Reshaping an antibody Fv against a DUF1499 domain-containing protein

The target was a DUF1499 domain-containing protein from Alphaproteobacteria: MDFATLALTWKPNQFLVLPAGFAAKARAHLVSPSFGRPPDQVLDALKRVALAEPRTALLAEDRAKRRLALVQRSKTFRFPDYIDVEAVPLTGGQTALAIYSRARFGIRDFGVNRARVERWLAALKRELG

The starting Fv, with each chain numbered sequentially, was: VH: EVQLVESGGGLVQPGGSLRLSCAASGLTDNNDNWRWVRQAPGKGLEWVSLILFDGNTSYADSVKGRFIISRHNSKNILYLQMNSLRAEDTAVYFCARDLGGGDELVWGQGTAVTVSA VL: DIQLTQSPSFLSASVGDRVTITCRASQGINDELAWYQQKPGRAPKLLIYAADTLASGVPSRFSGSGSGTVFTLTISSLQPEDFATYYCQQEFRLPLTFGQGTKLEIK

In silico complex, binder last:
């Protein structure tokens, strides 16, 4: 996922987080916190937090580009939500995240993608402090 | 099973008004999204308007300011108020409803509107 | 606005043939493309959504592929009931837009 060129749909079924000052075409819904850890550590922690949740799987990992692609499926009908992540190195040994979480199907997600990303960021803050 | 039935079409003079209705049956509950799509004689499909579950509306530029989409949630009826009608508004008008899940978009059979002197 | 251009606009084929219809978007739309079948005097019927996902009750001879700007609808072995007009539609941005249609007729 190239977060600089990403364009959002009109549908209220997606949630985008970007680092402060990140040059992108889309307007983020939330500005990423920064973490005082190297990008690899932040990305590995995010991967652990995400894969601990039910029906969540890793689709792809590109360590050279510090990127993950994940899927989380709903319980009954197994509809996929896709999550793309990039760990973005900042100055001063800080790392921020670009995260795009969205439903593949339908128009409305009932706040599921926002809730997922906020939950993952909260868990990262607890782990990486 | 969900069925949609449109009504309110007919013959009207330019500058006139019509109100289209789309009644849904077989539904139990809804935060669904609705849309109107039209098809002029011998032409392709054209999106007209959308109303989301939260009441937000959107319109094609060709009808903006003249058409008003609305709904009555407890009656499961969608409306399209068409004002300042023009000859180019002549079409069959279909309603459609997204029942959620991403793979269910139910269509009505359409109602014909003719705008002619 | 996002323009969708279908090719061919008209296609003549025989029962049993494999048919491919292409839809090209004027800009990237990810996988936000649907395919519809329409017979004269009838409402459109959804065949494919999200570029490659078969709608409920649609025969498996229909398939979709593509992402970004180029998409295809394939019918692997035409049946008599498949002679219709086919439309693509993007759901990436408002206004929602349709391709101009592909009329598929019996040879």
């Amino acid at each position: 996922m190239d977060f600089a060129t990403l364009a959002l749909t009109w549908k209220p079924n997606q949630f985008l987080v970007l680092p402060a000052g990140f040059a992108a075409k889309a307007r983020a819904h939330l500005v990423s916190p920064s973490f005082g850890r190297p990008p690899d550590q932040v990305l590995d922690a995010l991967k652990r937090v995400a894969l601990a949740e039910p029906r969540t799987a890793l689709l792809a990992e590109d360590r050279a580009k510090r990127r993950l692609a994940l899927v989380q499926r709903s319980k009954t009908f197994r509809f996929p939500d896709y999550i793309d992540v990039e760990a973005v190195p900042l100055t001063g040994g800080q790392t921020a995240l670009a995260i795009y979480s969205r439903a593949r199907f339908g128009i409305r997600d009932f706040g599921v993608n926002r809730a997922r990303v906020e939950r993952w960021l909260a868990a990262l803050k607890r782990e990486l402090g | 099973e969900v069925q949609l039935v449109e009504s309110g079409g007919g013959l009207v003079q330019p500058g006139g008004s019509l109100r289209l209705s789309c009644a849904a049956s077989g539904l139990t509950d809804n935060n669904d999204n609705w849309r109107w799509v039209r098809q002029a004689p011998g032409k392709g499909l054209e999106w007209v308007s959308l109303i989301l579950f939260d009441g937000n509306t959107s319109y094609a530029d060709s009808v903006k300011g003249r058409f008003i989409i609305s709904r009555h949630n407890s009656k499961n009826i969608l409306y399209l108020q068409m004002n300042s009608l023009r000859a180019e508004d002549t079409a069959v008008y279909f309603c459609a409803r997204d029942l959620g899940g991403g793979d269910e978009l139910v269509w009505g059979q359409g109602t014909a509107v003719t705008v002619s002197a | 606005d996002i323009q969708l251009t279908q090719s061919p606009s008209f296609l003549s084929a025989s029962v049993g043939d494999r048919v491919t219809i292409t839809c090209r978007a004027s800009q990237g739309i990810n996988d936000e493309l649907a395919w519809y079948q329409q017979k004269p005097g009838r409402a459109p019927k959804l065949l494919i959504y999200a570029a490659d996902t078969l709608a409920s009750g649609v025969p498996s001879r229909f398939s979709g592929s593509g992402s970004g700007t180029v998409f295809t609808l394939t019918i692997s072995s035409l049946q008599p009931e498949d002679f219709a007009t086919y439309y693509c539609q993007q759901e990436f941005r408002l206004p929602l837009t349709f391709g101009q249609g592909t009329k598929l007729e019996i040879k």

All structures here were computed, and every change in binding is a prediction drawn from a modelled interface, not a measurement.

We began with L:F92->L, which was predicted to diminish binding. (L: and H: mark the antibody's light and heavy chains; residues without a prefix belong to the target.) In CDR-L3, the phenylalanine had rested against A7 and T9 while its backbone hydrogen-bonded to that of W10. With leucine, the complex could not be placed reliably. Perhaps the broad, flat ring supported this target loop in a way that a smaller, branched side chain could not. The starting design remained our baseline.

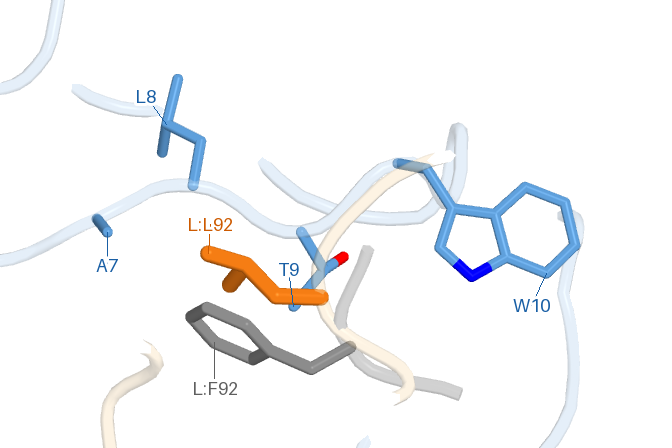
L:F92->L beside A7, L8, T9 and W10, with the old side chain gray, the new one orange and the target's residues blue. Dashes in these pictures mark polar contacts in a single prediction; only those that persist from model to model count as bonds in the text.

The pair H:G102->S + L:R93->P was expected to hurt. The CDR-H3 glycine had only grazed F105 and G106, and the CDR-L3 arginine had made equally faint contact with A7, L8 and W10. Serine adds a polar group and proline constrains the backbone, so either might have disturbed its loop. With no trustworthy pose and two mutations at once, we could not assign the blame, and neither was kept.

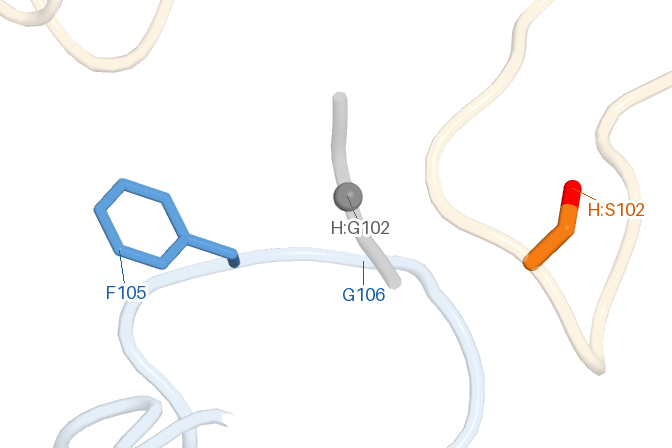
H:G102->S near F105 and G106, with the mutant laid onto the baseline's pose.

H:L52->P + L:D52->Y was predicted to be damaging as well. The CDR-H2 leucine had leaned on W10, and the CDR-L2 aspartate had formed a salt bridge with R104. The mutant thus gave up both hydrophobic reach and a complementary charge, and its binding mode became uncertain. Either loss could have mattered, and the baseline stood.

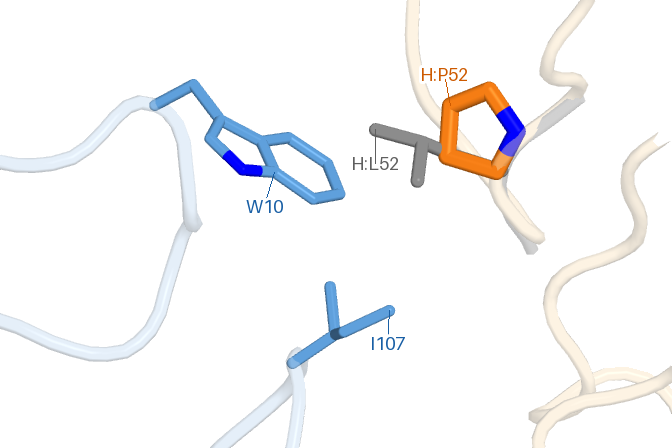
H:L52->P near W10 and I107, with the mutant laid onto the baseline's pose.

On its own, L:R93->E was expected to hurt binding, so we left it behind. Although the arginine had scarcely met A7, L8 and W10, reversing its charge left no convincing arrangement of the complex. Such light contacts did not explain the result; an effect on CDR-L3 itself was one possibility.

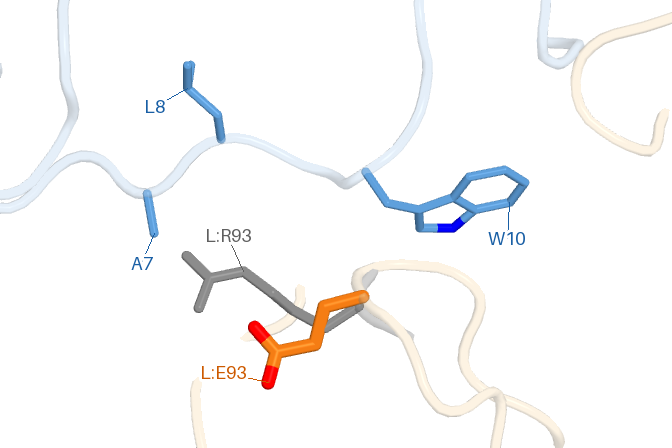
L:R93->E near A7, L8 and W10, with the mutant laid onto the baseline's pose.

H:N30->D was predicted to boost binding greatly, and this mutant became the baseline. Neither asparagine nor aspartate at this CDR-H1 position kept any consistent contact with the target. The visible gain came in CDR-H3, where H:D103 now lay against F105 and hydrogen-bonded to the backbone of G106. The effect was presumably indirect. Extra negative charge may have suited a site bearing K11, R104 and R108, but the contacts did not establish a mechanism.

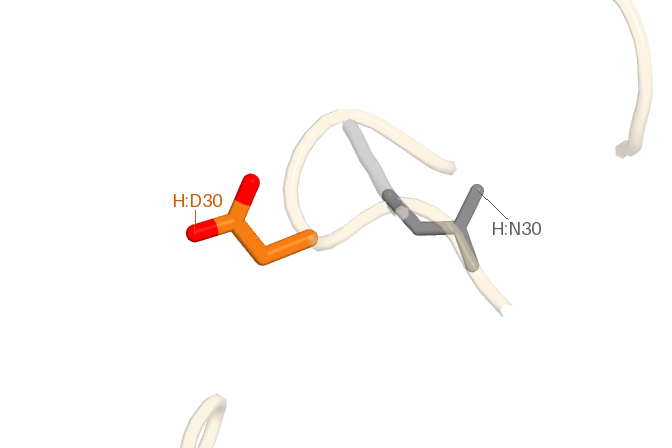
H:N30->D, with no target residue close enough to be drawn.

Back in CDR-H2, H:L52->V was predicted to be severely damaging. In the new baseline, the leucine touched both W10 and P12. Valine is just as nonpolar in character but one carbon smaller, and it yielded no dependable pose. Like proline before it, it may have been too short to reach across these two rings. We kept the leucine.

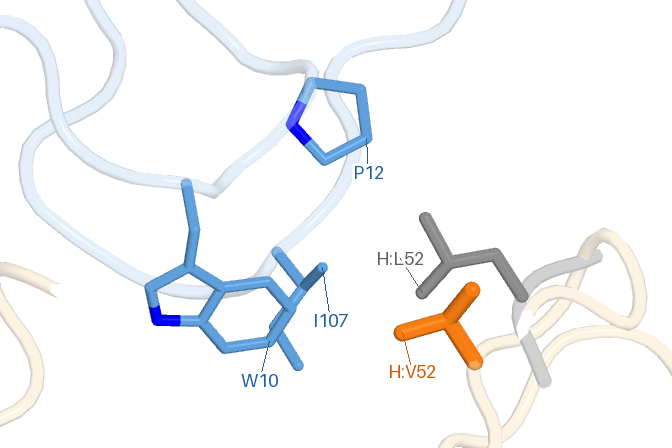
H:L52->V with W10, P12 and I107.

At the same position, H:L52->I was expected to help a great deal. Isoleucine preserved the contacts with W10 and P12 and added I107. Its neighbor H:F53 also gained I107, although L:L96 lost its contact with W10. Isoleucine has leucine's size but branches next to the backbone, as valine does. Taken together, the variants suggested that this site needed the full four-carbon side chain, and that isoleucine's shape best bridged the two target loops. We carried it forward.

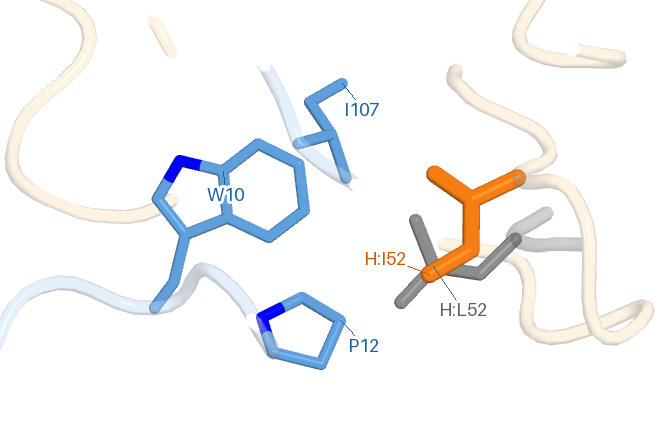
H:L52->I with W10, P12 and I107.

In CDR-H3, H:G101->L + H:L105->K was predicted to be advantageous, and both mutations entered the baseline. The glycine had merely brushed F79 and G106, whereas leucine reached out to pack against F77. Position H:105 stayed clear of lasting target contact with either side chain, and L:L96 recovered its contact with W10. Covering an aromatic ring with leucine was a plausible source of the gain, but the two mutations were never tested apart.

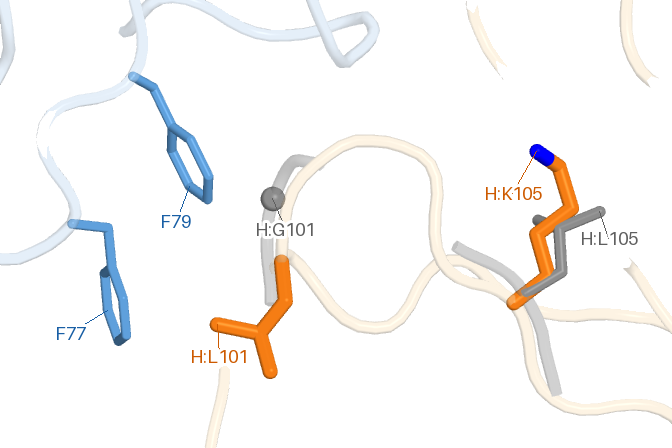
H:G101->L + H:L105->K with F77 and F79, the previous binder laid onto the new pose.

H:G102->A + L:R93->Y was predicted to be tolerated, with essentially no change in binding. Where glycine had skimmed F79, F105 and G106, alanine's methyl group settled on F79, which H:L101 now touched too. The tyrosine stayed peripheral, just grazing A7 and W10. Next to it, L:F92 picked up L8 but lost its backbone hydrogen bond to W10, so gains and losses may have cancelled. At least in this pairing, L:93 did not need a positive charge. The baseline was unchanged.

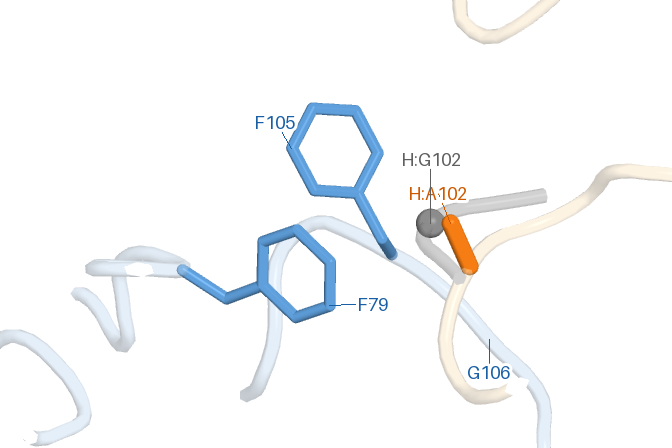
H:G102->A with F79, F105 and G106.

For H:F53->P + H:G102->L, the prediction was sharply diminished binding. The CDR-H2 phenylalanine had spanned P12, I107 and R108; proline retained only R108, and H:I52 came away from W10 and P12. Other contacts did appear. The new leucine packed on F79 and F105, H:N31 reached F110, and H:L101 traded F77 for F79 while forming a backbone hydrogen bond with G106. These apparently could not compensate for the disrupted CDR-H2 patch, though the bulkier H:102 might itself have contributed. We discarded the pair.

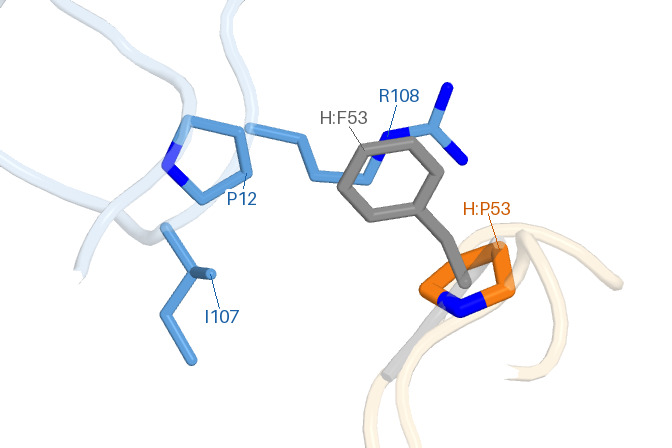
H:F53->P with P12, I107 and R108.

L:L94->I was expected neither to help nor to hurt, and it was not adopted. Both isomers packed against W10 from CDR-L3, and no other contact changed. The same swap had mattered greatly at H:52, but here it reached no new partner, and either shape seemed adequate to cover the tryptophan.

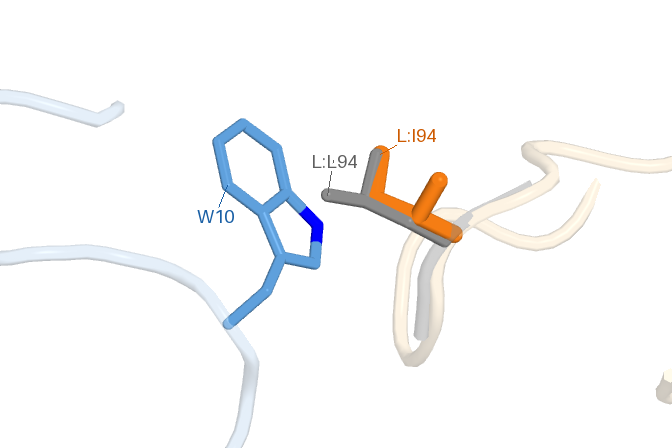
L:L94->I against W10.

The single mutation H:F53->L was predicted to diminish binding substantially. Leucine still met R108 and added F110, but it let go of P12 and I107. This isolated the position in a way the proline mutant had not. Both replacements lost the same two contacts, which suggested that a wide aromatic ring was needed to cover the proline and isoleucine together. The phenylalanine stayed.

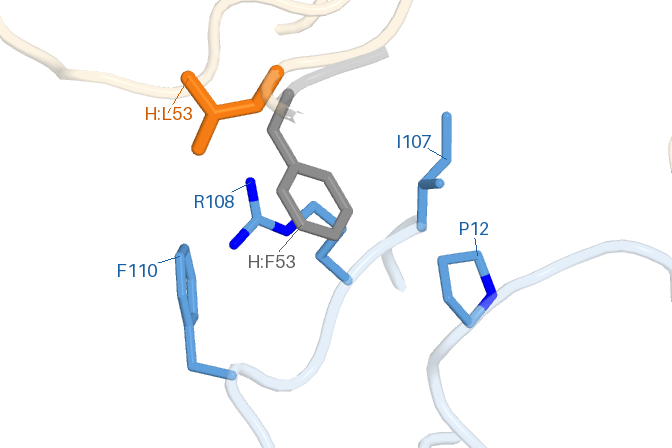
H:F53->L with P12, I107, R108 and F110.

H:N33->S + L:F92->I was expected to hurt badly. In CDR-H1, asparagine had packed on I107, which the shorter serine hardly reached, and H:I52 and H:F53 lost I107 as well. On the light chain, isoleucine held T9 and the backbone bond to W10 but gave up A7. New contacts from H:D32 to R108 and from H:L101 to F79 evidently did not make up the difference. The result fitted the earlier preference for a ring at L:92, but the uncovering of I107 was an equally plausible cause. Neither mutation was retained.

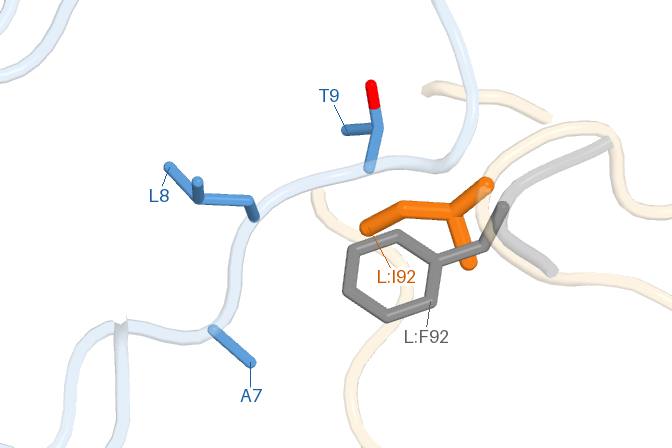
L:F92->I with A7, L8 and T9.

With L:A50->Y + L:L94->Y, the mutations were predicted to be strongly damaging, and the baseline held. The CDR-L2 alanine had touched F105 and hydrogen-bonded to R104 through its backbone. Tyrosine preserved both interactions, packed on R104, and added hydrogen bonds to K11 and to the backbones of R104 and G106. The other tyrosine still lay on W10, and H:L101 gained F79. This richer set of contacts did not explain the decline. One or both large rings may have strained the fit, but we could not tell which.

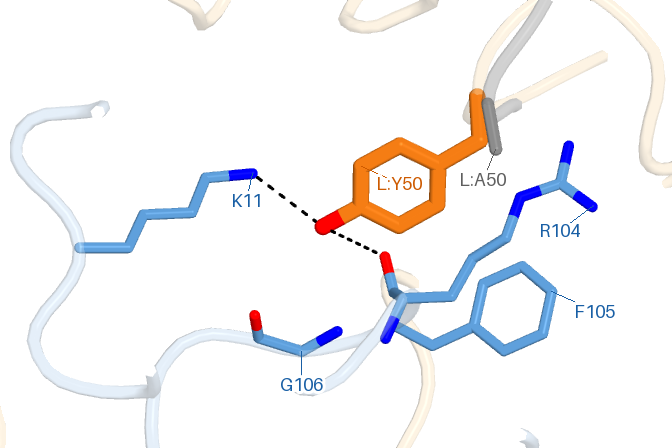
L:A50->Y with K11, R104, F105 and G106.

L:E91->D was predicted to leave binding about where it was. In the baseline, this CDR-L3 glutamate made a backbone hydrogen bond to W10, though it no longer showed the salt bridge to K11 seen in the starting design. Aspartate kept the hydrogen bond, packed against K11 and restored the salt bridge, while H:L101 shifted from F77 to F79. Either acid seemed to suit the spot beside the lysine, and we kept the glutamate.

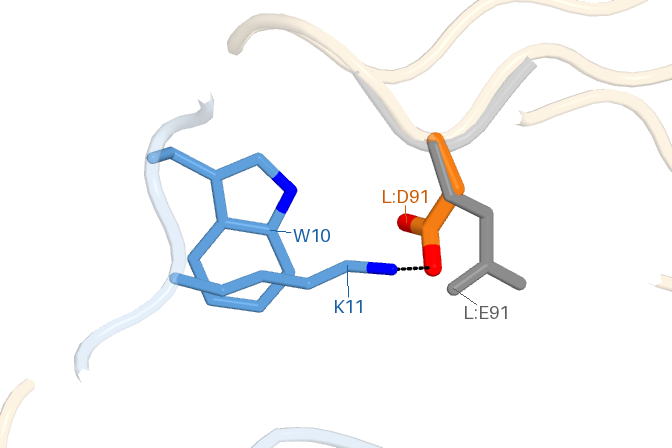
L:E91->D with W10 and K11.

The best design overall therefore carried H:N30->D + H:L52->I + H:G101->L + H:L105->K, with the light chain unchanged. Its interface was modelled with confidence, and it was predicted to bind far better than the starting Fv.

Its sequence was: VH: EVQLVESGGGLVQPGGSLRLSCAASGLTDDNDNWRWVRQAPGKGLEWVSLIIFDGNTSYADSVKGRFIISRHNSKNILYLQMNSLRAEDTAVYFCARDLGLGDEKVWGQGTAVTVSA VL: DIQLTQSPSFLSASVGDRVTITCRASQGINDELAWYQQKPGRAPKLLIYAADTLASGVPSRFSGSGSGTVFTLTISSLQPEDFATYYCQQEFRLPLTFGQGTKLEIK

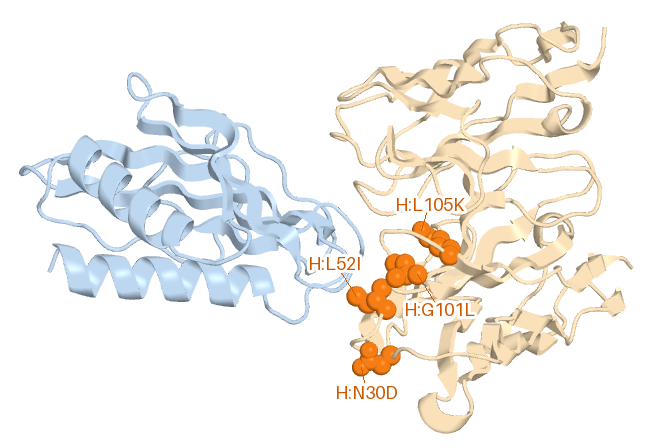
The whole final complex, with the target pale blue, the binder pale orange and the side chains that differ from the start as orange spheres.

So what did this target want? The predictions favored a hydrophobic surround for W10, supplied by H:L50, H:I52, L:L94 and L:L96, with leucine or isoleucine equally acceptable at L:94. The clearest preferences were isoleucine at H:52 and phenylalanine at H:53, which together covered P12 and I107, with H:N33 alongside. They also favored phenylalanine at L:92, lying over A7 and T9. Leucine at H:101, facing F77, was favored in combination with lysine at H:105.

Around this core, the best model paired acids with the target's bases: L:D31 and L:D52 with R104, and L:E32 with K11. Either acid served at L:91. L:Y49, L:A50 and H:D103 enclosed F105, and aspartate at H:30 was favored despite having no steady contact of its own.

The predictions argued against valine at H:52, leucine at H:53 or L:92, and glutamate at L:93. With less certainty, because these came in pairs, they discouraged prolines in CDR-H2 or at L:93, serine at H:33, serine or leucine at H:102, losing the acid at L:52, and tyrosines at L:50 and L:94. Throughout, keeping W10, P12 and I107 well covered appeared to matter more than simply adding contacts.